Side-chain changes in a minibinder designed against an Asp23 family protein

The target is an Asp23 family protein from Nocardioides, or possibly one domain of it.

Target sequence: MALEPESEPLARALEIARRPDPAWPEIREAALRRIRSLVPPGEPVTVVTAAGSPDRDVAGSRTAVSTRVLAAALRRVLTVSPTHAPRAVDLVVEAGRLERVDLELVVAYGVAVEDLAPRVHVDVRAELVRLLGAGAVAPGAVTLTVVDVVPGDPTVT

Starting minibinder: GLSREEARRILAEVREAAVEAVRLARDPGGSDERIEELLRELEEKASLLEREVPGLILEEPDGEVPNIAPFARALLGVASDAVERRQ

Co-folded model of the target and the binder:
Amino acid sequence: MALEPESEPLARALEIARRPDPAWPEIREAALRRIRSLVPPGEPVTVVTAAGSPDRDVAGSRTAVSTRVLAAALRRVLTVSPTHAPRAVDLVVEAGRLERVDLELVVAYGVAVEDLAPRVHVDVRAELVRLLGAGAVAPGAVTLTVVDVVPGDPTVT
Amino acid sequence: GLSREEARRILAEVREAAVEAVRLARDPGGSDERIEELLRELEEKASLLEREVPGLILEEPDGEVPNIAPFARALLGVASDAVERRQ
């Protein structure tokens, strides 16, 4: 109690100083204009906890990752060596949840698909968990299909 | 890797740094050294977000959900433009 006679004017001043700078709306809008032409909208996929519930902050806000970004991330995972390349990355989203991931690969001639496919599947699931949370990817949601075999490096065709 | 809570904190730091850089760029007495520090901070943090959470979107009450990594890069761009106009 002994601190209180002079703490209210100081506390009020500190609260006012913590308010957003008056220039912030202008700066925010300028930044948003820059990104609107670069990032077309994708379908949002909610980030979830390990239990599968939306991952909310203390204010109750949640986060999402767009399907465009998810697909780009998966294409990078699928393009790590000259043994294979992605042909298609298809994401099925229902009510903000990732229901199915259908991946098509092109594989270099002579590659042992029975060794490659499990490794790629593990890498794809790991990336989805990293982006969306441990509860985001049901067992069996990721399907990987080899749709072509080519004599050279599939990343160049 | 970078948690989503950490990413939110870094974005708040980027916002504060961008606002301060713009403010100093518009002030004839603003320190060139301080401005350069802020631009370096913006670059480092935008790069960190781009590397660690490239697809993270914040849902806000006004309906727009920007990807935070491109948004941080855009904030660096706004600050850099203000600095260039000073020169």

All structures and changes in binding described here are computed predictions, and none has been measured.

The first variant changes the binder's glutamate 59 to isoleucine and ranks higher than the starting design. This strand residue keeps its backbone hydrogen bond and side-chain contact with the target's Arg62 but gives up their salt bridge, while binder Pro66 comes to rest against target Leu32. Isoleucine favors strand conformations, which may outweigh the lost charge pair. The variant becomes the reference, the design to which further mutations are applied and against which they are compared.

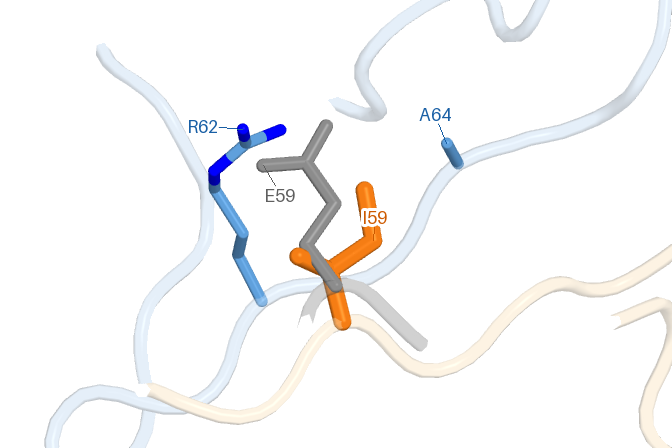
Glutamate 59 to isoleucine near target Arg62 and Ala64, with the old side chain gray, the new one orange and target residues blue. Throughout, dashed lines are the polar contacts of just the one model drawn; some don't hold up in repeat predictions, and the text doesn't count them.

With glutamate 5 changed to arginine and proline 66 to tyrosine, predicted binding is stronger. Position 5, in the first helix, has no lasting target contact in either form. In the second strand, Tyr66 replaces proline's contact with target Leu32 by a hydrogen bond to target Arg28, and binder Pro61 now meets target Ser61. The new bond is a plausible contributor, but neither mutation is tested alone. Both enter the reference.

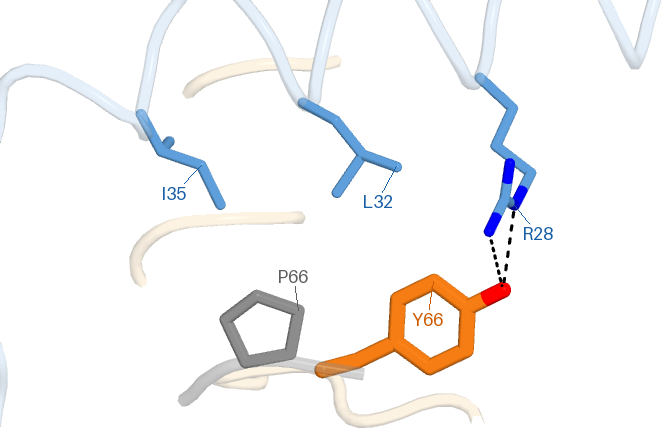
Proline 66 to tyrosine, with target Arg28, Leu32 and Ile35.

Alanine 74 to leucine, in the binder's third helix, is expected to hurt. Leucine retains the contacts with target Ala31 and Arg34 and also reaches Ile35, but binder Tyr66 loses its hydrogen bond to target Arg28. A larger side chain between closely fitted helices may displace its neighbors, so alanine stays.

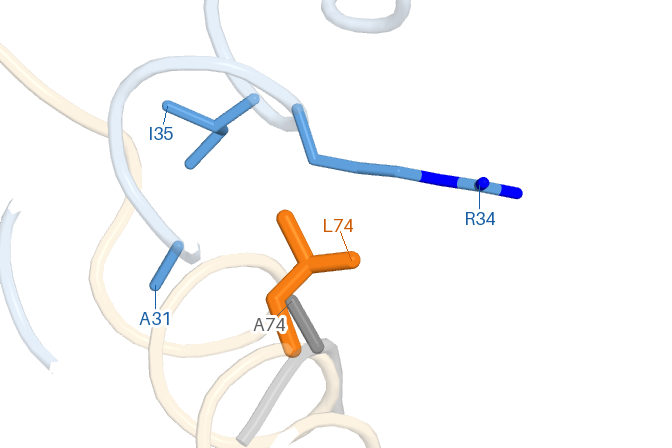
Alanine 74 to leucine, with target Ala31, Arg34 and Ile35.

Changing the binder's loop residue glycine 55 to glutamate puts the variant far ahead in the prediction. Glycine only grazes the target, whereas glutamate forms a salt bridge with target Arg68 and lies against Val69. The first helix also changes partners: binder Arg8 leaves target Asp57 for Asp55, which binder Arg5 now pairs with too. The gain may reflect both the added side chain and this rearrangement. Glu55 is carried forward.

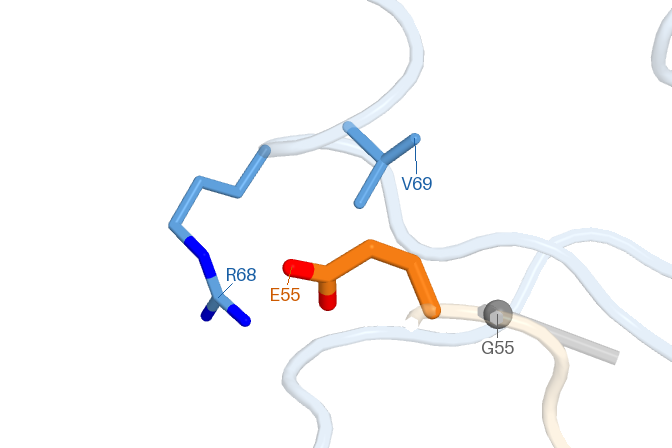
Glycine 55 to glutamate, with target Arg68 and Val69.

Isoleucine 59 to leucine is predicted to be neutral. Both side chains touch target Pro44, Arg62 and Ala64, and the backbone bond to Arg62 persists. Aliphatic bulk of this size apparently matters more than where the chain branches. The reference keeps isoleucine.

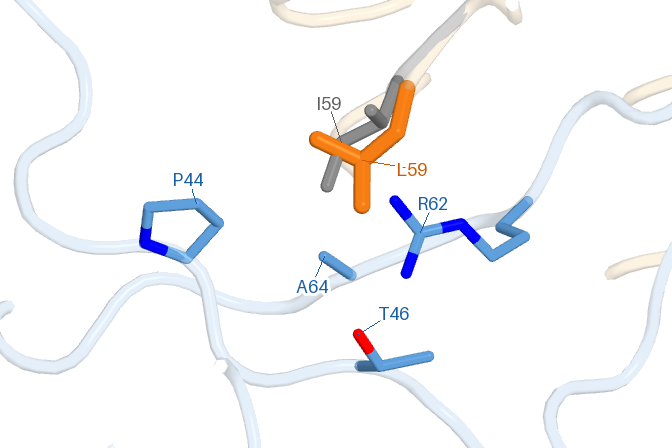
Isoleucine 59 to leucine, with target Pro44, Thr46, Arg62 and Ala64.

A variant combining isoleucine 59 to valine with phenylalanine 71 to leucine ranks lower. The shorter Val59 holds target Arg62 but no longer reaches Pro44 or Ala64. In the third helix, Phe71 sits among target Trp24, Ala31, Leu32 and Ile35, whereas leucine leaves Trp24 and only brushes the others. Either loss of nonpolar contact could be responsible, and neither mutation is retained.

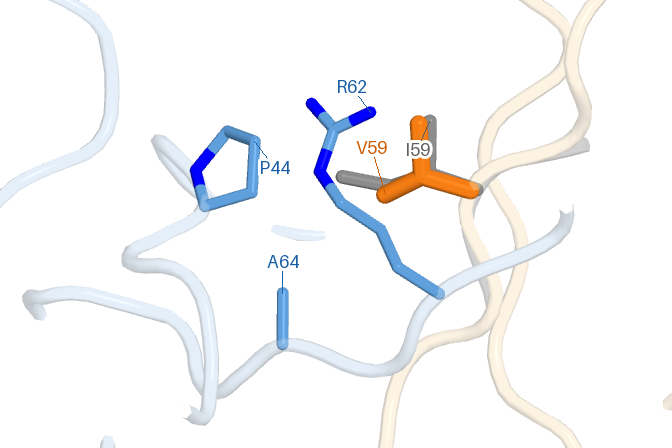
Isoleucine 59 to valine, with target Pro44, Arg62 and Ala64.

Predicted binding is much weaker when the binder's arginine 8 becomes alanine. Arginine forms a salt bridge with target Asp55, hydrogen-bonds to its backbone and leans against Thr63, while alanine makes no persistent contact. Binder Ile57 and Leu58 also lose target Pro41 and Ser61, respectively. The long, positively charged side chain appears to anchor this part of the interface, and it stays.

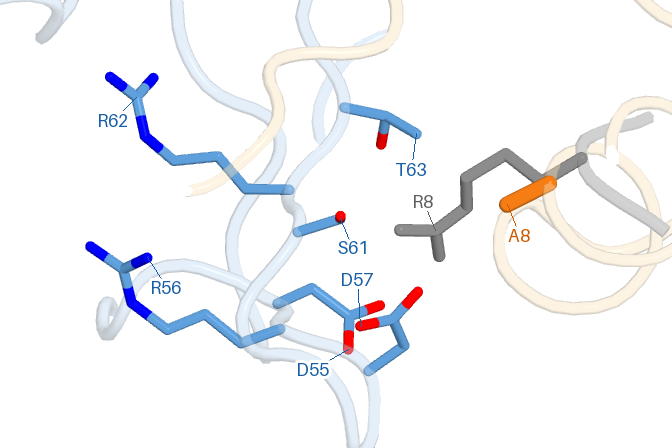
Arginine 8 to alanine, with target Asp55, Arg56, Asp57, Ser61, Arg62 and Thr63.

Arginine 4 to histidine together with isoleucine 57 to leucine is predicted to be beneficial. In the first helix, His4 keeps the contact with target Val47 and trades a hydrogen bond to the backbone of target Arg130 for one to Thr63. In the first strand, Leu57 preserves the backbone bond to target Ala64 and adds Pro44, which binder Ile59 relinquishes. Binder Arg8 also gains a bond to the backbone of target Ser61. The fit along the target's strand may be closer, although the credit cannot be divided. This variant becomes the reference.

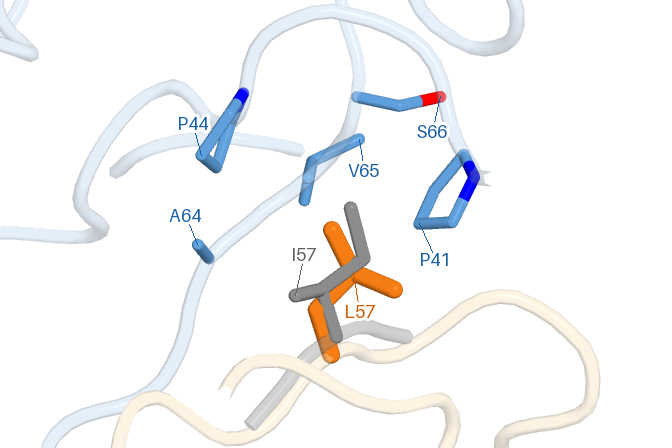
Isoleucine 57 to leucine, with target Pro41, Pro44, Ala64, Val65 and Ser66.

The variant with leucine 56 changed to phenylalanine comes out behind in the prediction. Leucine, in the binder loop preceding the first strand, rests against target Thr63. The ring loses this contact and only skims target Ala64 and Val65, suggesting a poor match in shape. Leucine is kept.

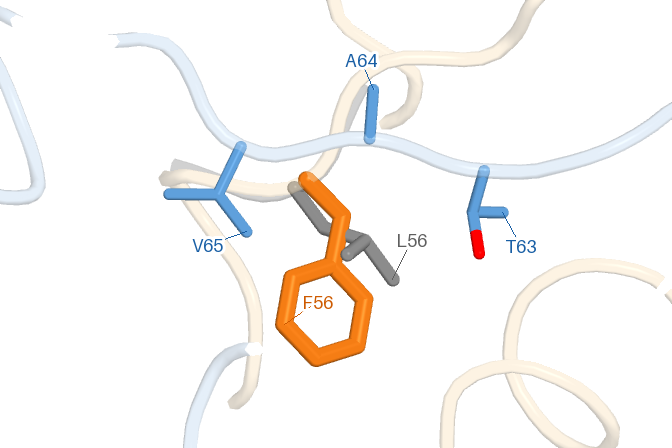
Leucine 56 to phenylalanine, with target Thr63, Ala64 and Val65.

Glutamate 55 to lysine, paired with phenylalanine 71 to methionine, leaves the ranking essentially unchanged. In the current reference, Glu55 touches target Val69 but no longer pairs with Arg68, and lysine makes the same contact. Met71 loses target Trp24 but, unlike the earlier leucine, stays firmly against Ala31, Leu32 and Ile35. Unless the two effects cancel, neither the negative charge at 55 nor the ring at 71 seems essential. The reference is unchanged.

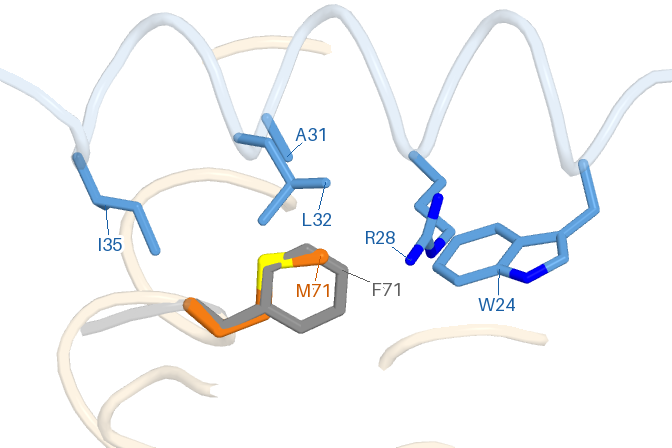
Phenylalanine 71 to methionine, with target Trp24, Arg28, Ala31, Leu32 and Ile35.

Changing arginine 8 to tyrosine and leucine 58 to aspartate gives a variant that ranks far lower. Tyr8 touches target Asp57, Ser61 and Arg62 and bonds to the Arg62 backbone, but the salt bridge with Asp55 is gone. In the first strand, Asp58 loosens leucine's contact with target Ser61. The result agrees with the effect of alanine at position 8, though the aspartate may share responsibility. Both are set aside.

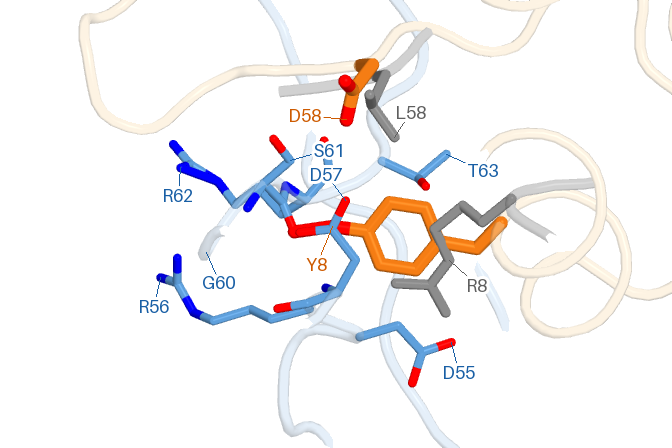
Arginine 8 to tyrosine and leucine 58 to aspartate, with target Asp55, Arg56, Asp57, Gly60, Ser61, Arg62 and Thr63.

Leucine 58 to tryptophan is predicted to be deleterious. The indole keeps target Ser61 and extends to Thr63, but binder His4 loses its close fit against Thr63 and binder Arg8 its bond to the Ser61 backbone. The bulky ring may crowd these neighbors, so leucine remains.

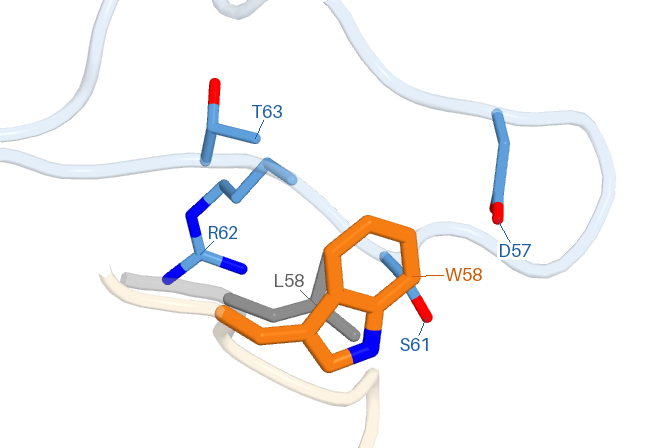
Leucine 58 to tryptophan, with target Asp57, Ser61, Arg62 and Thr63.

Methionine in place of the binder's leucine 56 ranks lower and is not adopted. Both residues touch target Thr63, so the contacts do not explain the difference. Methionine's greater flexibility is one possible cost.

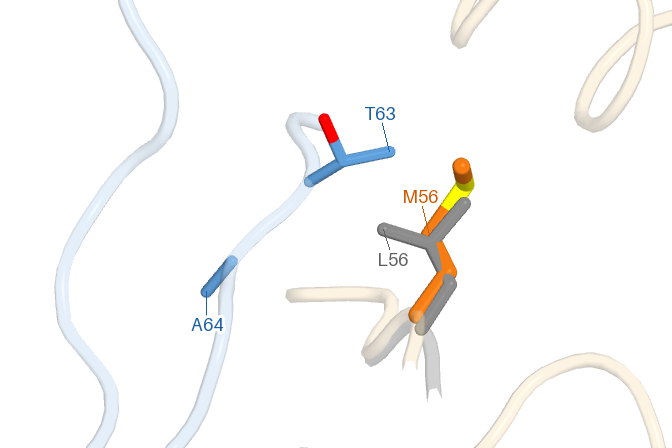
Leucine 56 to methionine, with target Thr63 and Ala64.

Aspartate 81 to glutamine, in the third helix, makes no appreciable difference to predicted binding. A salt bridge with target Arg34 becomes a hydrogen bond to the same residue, suggesting that a neutral polar partner is sufficient. The reference retains aspartate.

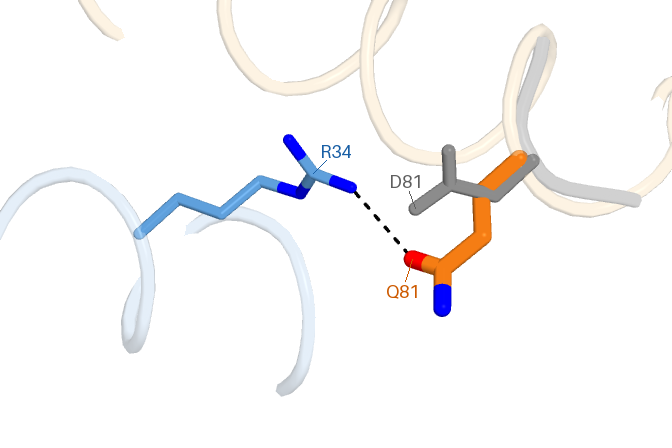
Aspartate 81 to glutamine, with target Arg34.

Arginine 15 to leucine, in the first helix, is expected to hurt considerably and is discarded. Both side chains lie against target Trp24, and binder His4 loses its hydrogen bond to target Thr63. These contacts hardly account for so large an effect. One possibility is that arginine offers the indole ring a cation–π interaction, which leucine cannot.

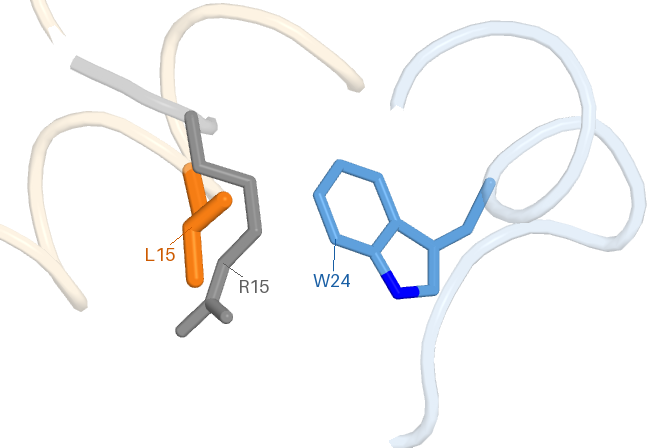
Arginine 15 to leucine, with target Trp24.

When valine 78 becomes alanine, the variant comes out level in the prediction. Valine, in the third helix, meets target Ala30, Ala31 and Arg34, whereas alanine makes only glancing contacts with that helix. This packing seems to contribute little, or is offset as binder Ile59 regains target Pro44. Valine stays.

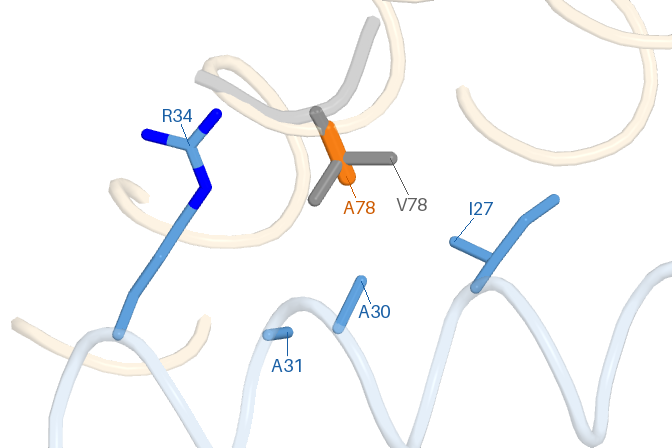
Valine 78 to alanine, with target Ile27, Ala30, Ala31 and Arg34.

Predicted binding is weaker with leucine 58 changed to phenylalanine and proline 61 to tyrosine. Phe58 still touches target Ser61, and the loop residue Tyr61 keeps target Gly60 while adding a backbone hydrogen bond to Ser61. However, binder His4, Arg8 and Asp62 lose polar links to target Thr63, Ser61 and Arg28, respectively. Crowding at 58 or a looser loop without proline could be the cause. Neither mutation is kept.

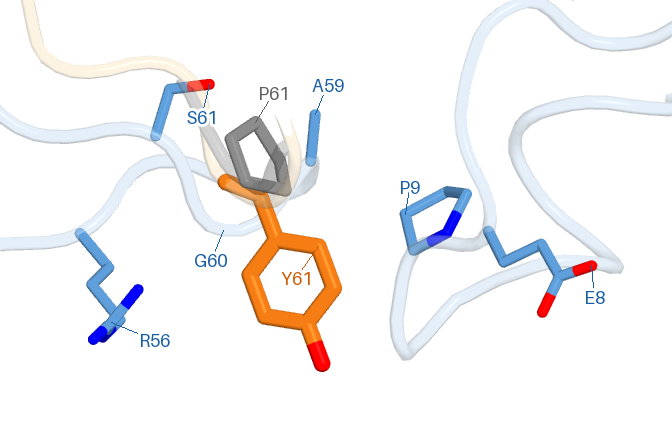
Proline 61 to tyrosine, with target Glu8, Pro9, Arg56, Ala59, Gly60 and Ser61.

Leucine 56 to glutamate ranks lower and is not carried forward. The contact with target Thr63 survives, but binder His4 loses its hydrogen bond there, and binder Arg8 switches from the target's Ser61 backbone to Thr63. Since phenylalanine and methionine also fall behind, leucine's shape may matter as much as its lack of charge.

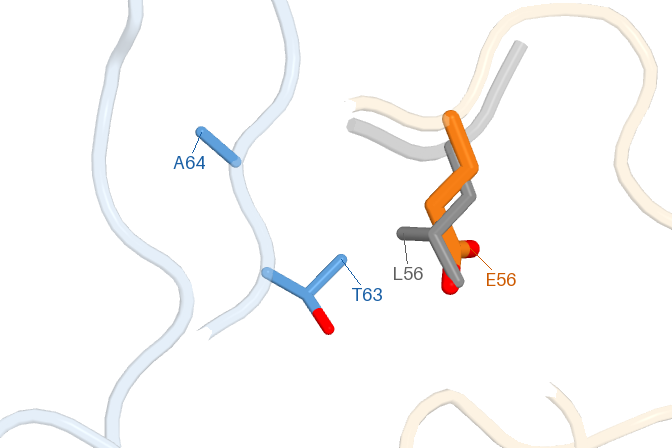
Leucine 56 to glutamate, with target Thr63 and Ala64.

The best design overall is therefore the reference established by arginine 4 to histidine and isoleucine 57 to leucine, which also carries Arg5, Glu55, Ile59 and Tyr66. It ranks far higher than the starting design, and its interface is predicted with confidence.

Final minibinder: GLSHREARRILAEVREAAVEAVRLARDPGGSDERIEELLRELEEKASLLEREVPELLLIEPDGEVYNIAPFARALLGVASDAVERRQ

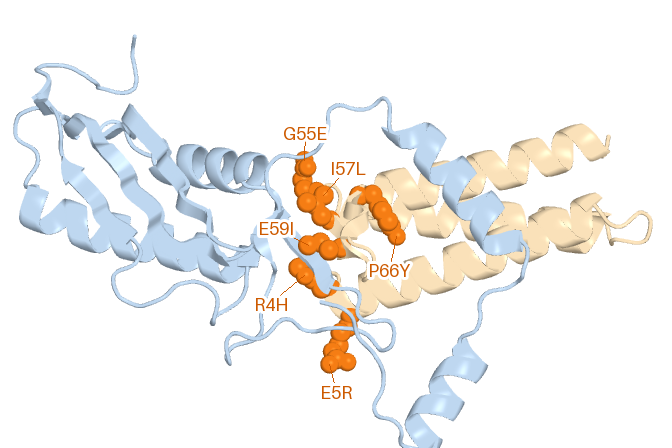
The final complex, with the target pale blue, the binder pale orange and side chains that differ from the start as orange spheres.

The predictions favor a binder that pairs a strand with the target's Arg62 to Ala64 while covering the helical face from Trp24 to Ile35. Two binder arginines stand out, Arg8 beside target Asp55 and Arg15 against target Trp24. Along the binder's first strand and the preceding loop, medium-sized aliphatic residues are preferred: leucine at 56 and 58, and isoleucine or leucine at 59. Binder position 55 benefits from a long side chain reaching target Val69, apparently of either charge. His4 with Leu57, and Arg5 with Tyr66, are supported only as pairs.

Against the target's helix, the predictions favor a large nonpolar residue at binder position 71 and a small one at 74, while 78 tolerates alanine and 81 a neutral polar group. They argue against replacing Arg8, Arg15 or Leu56, shrinking 59 and 71 together, or adding bulk at 58 or 74, where extra contact comes with losses at neighboring positions.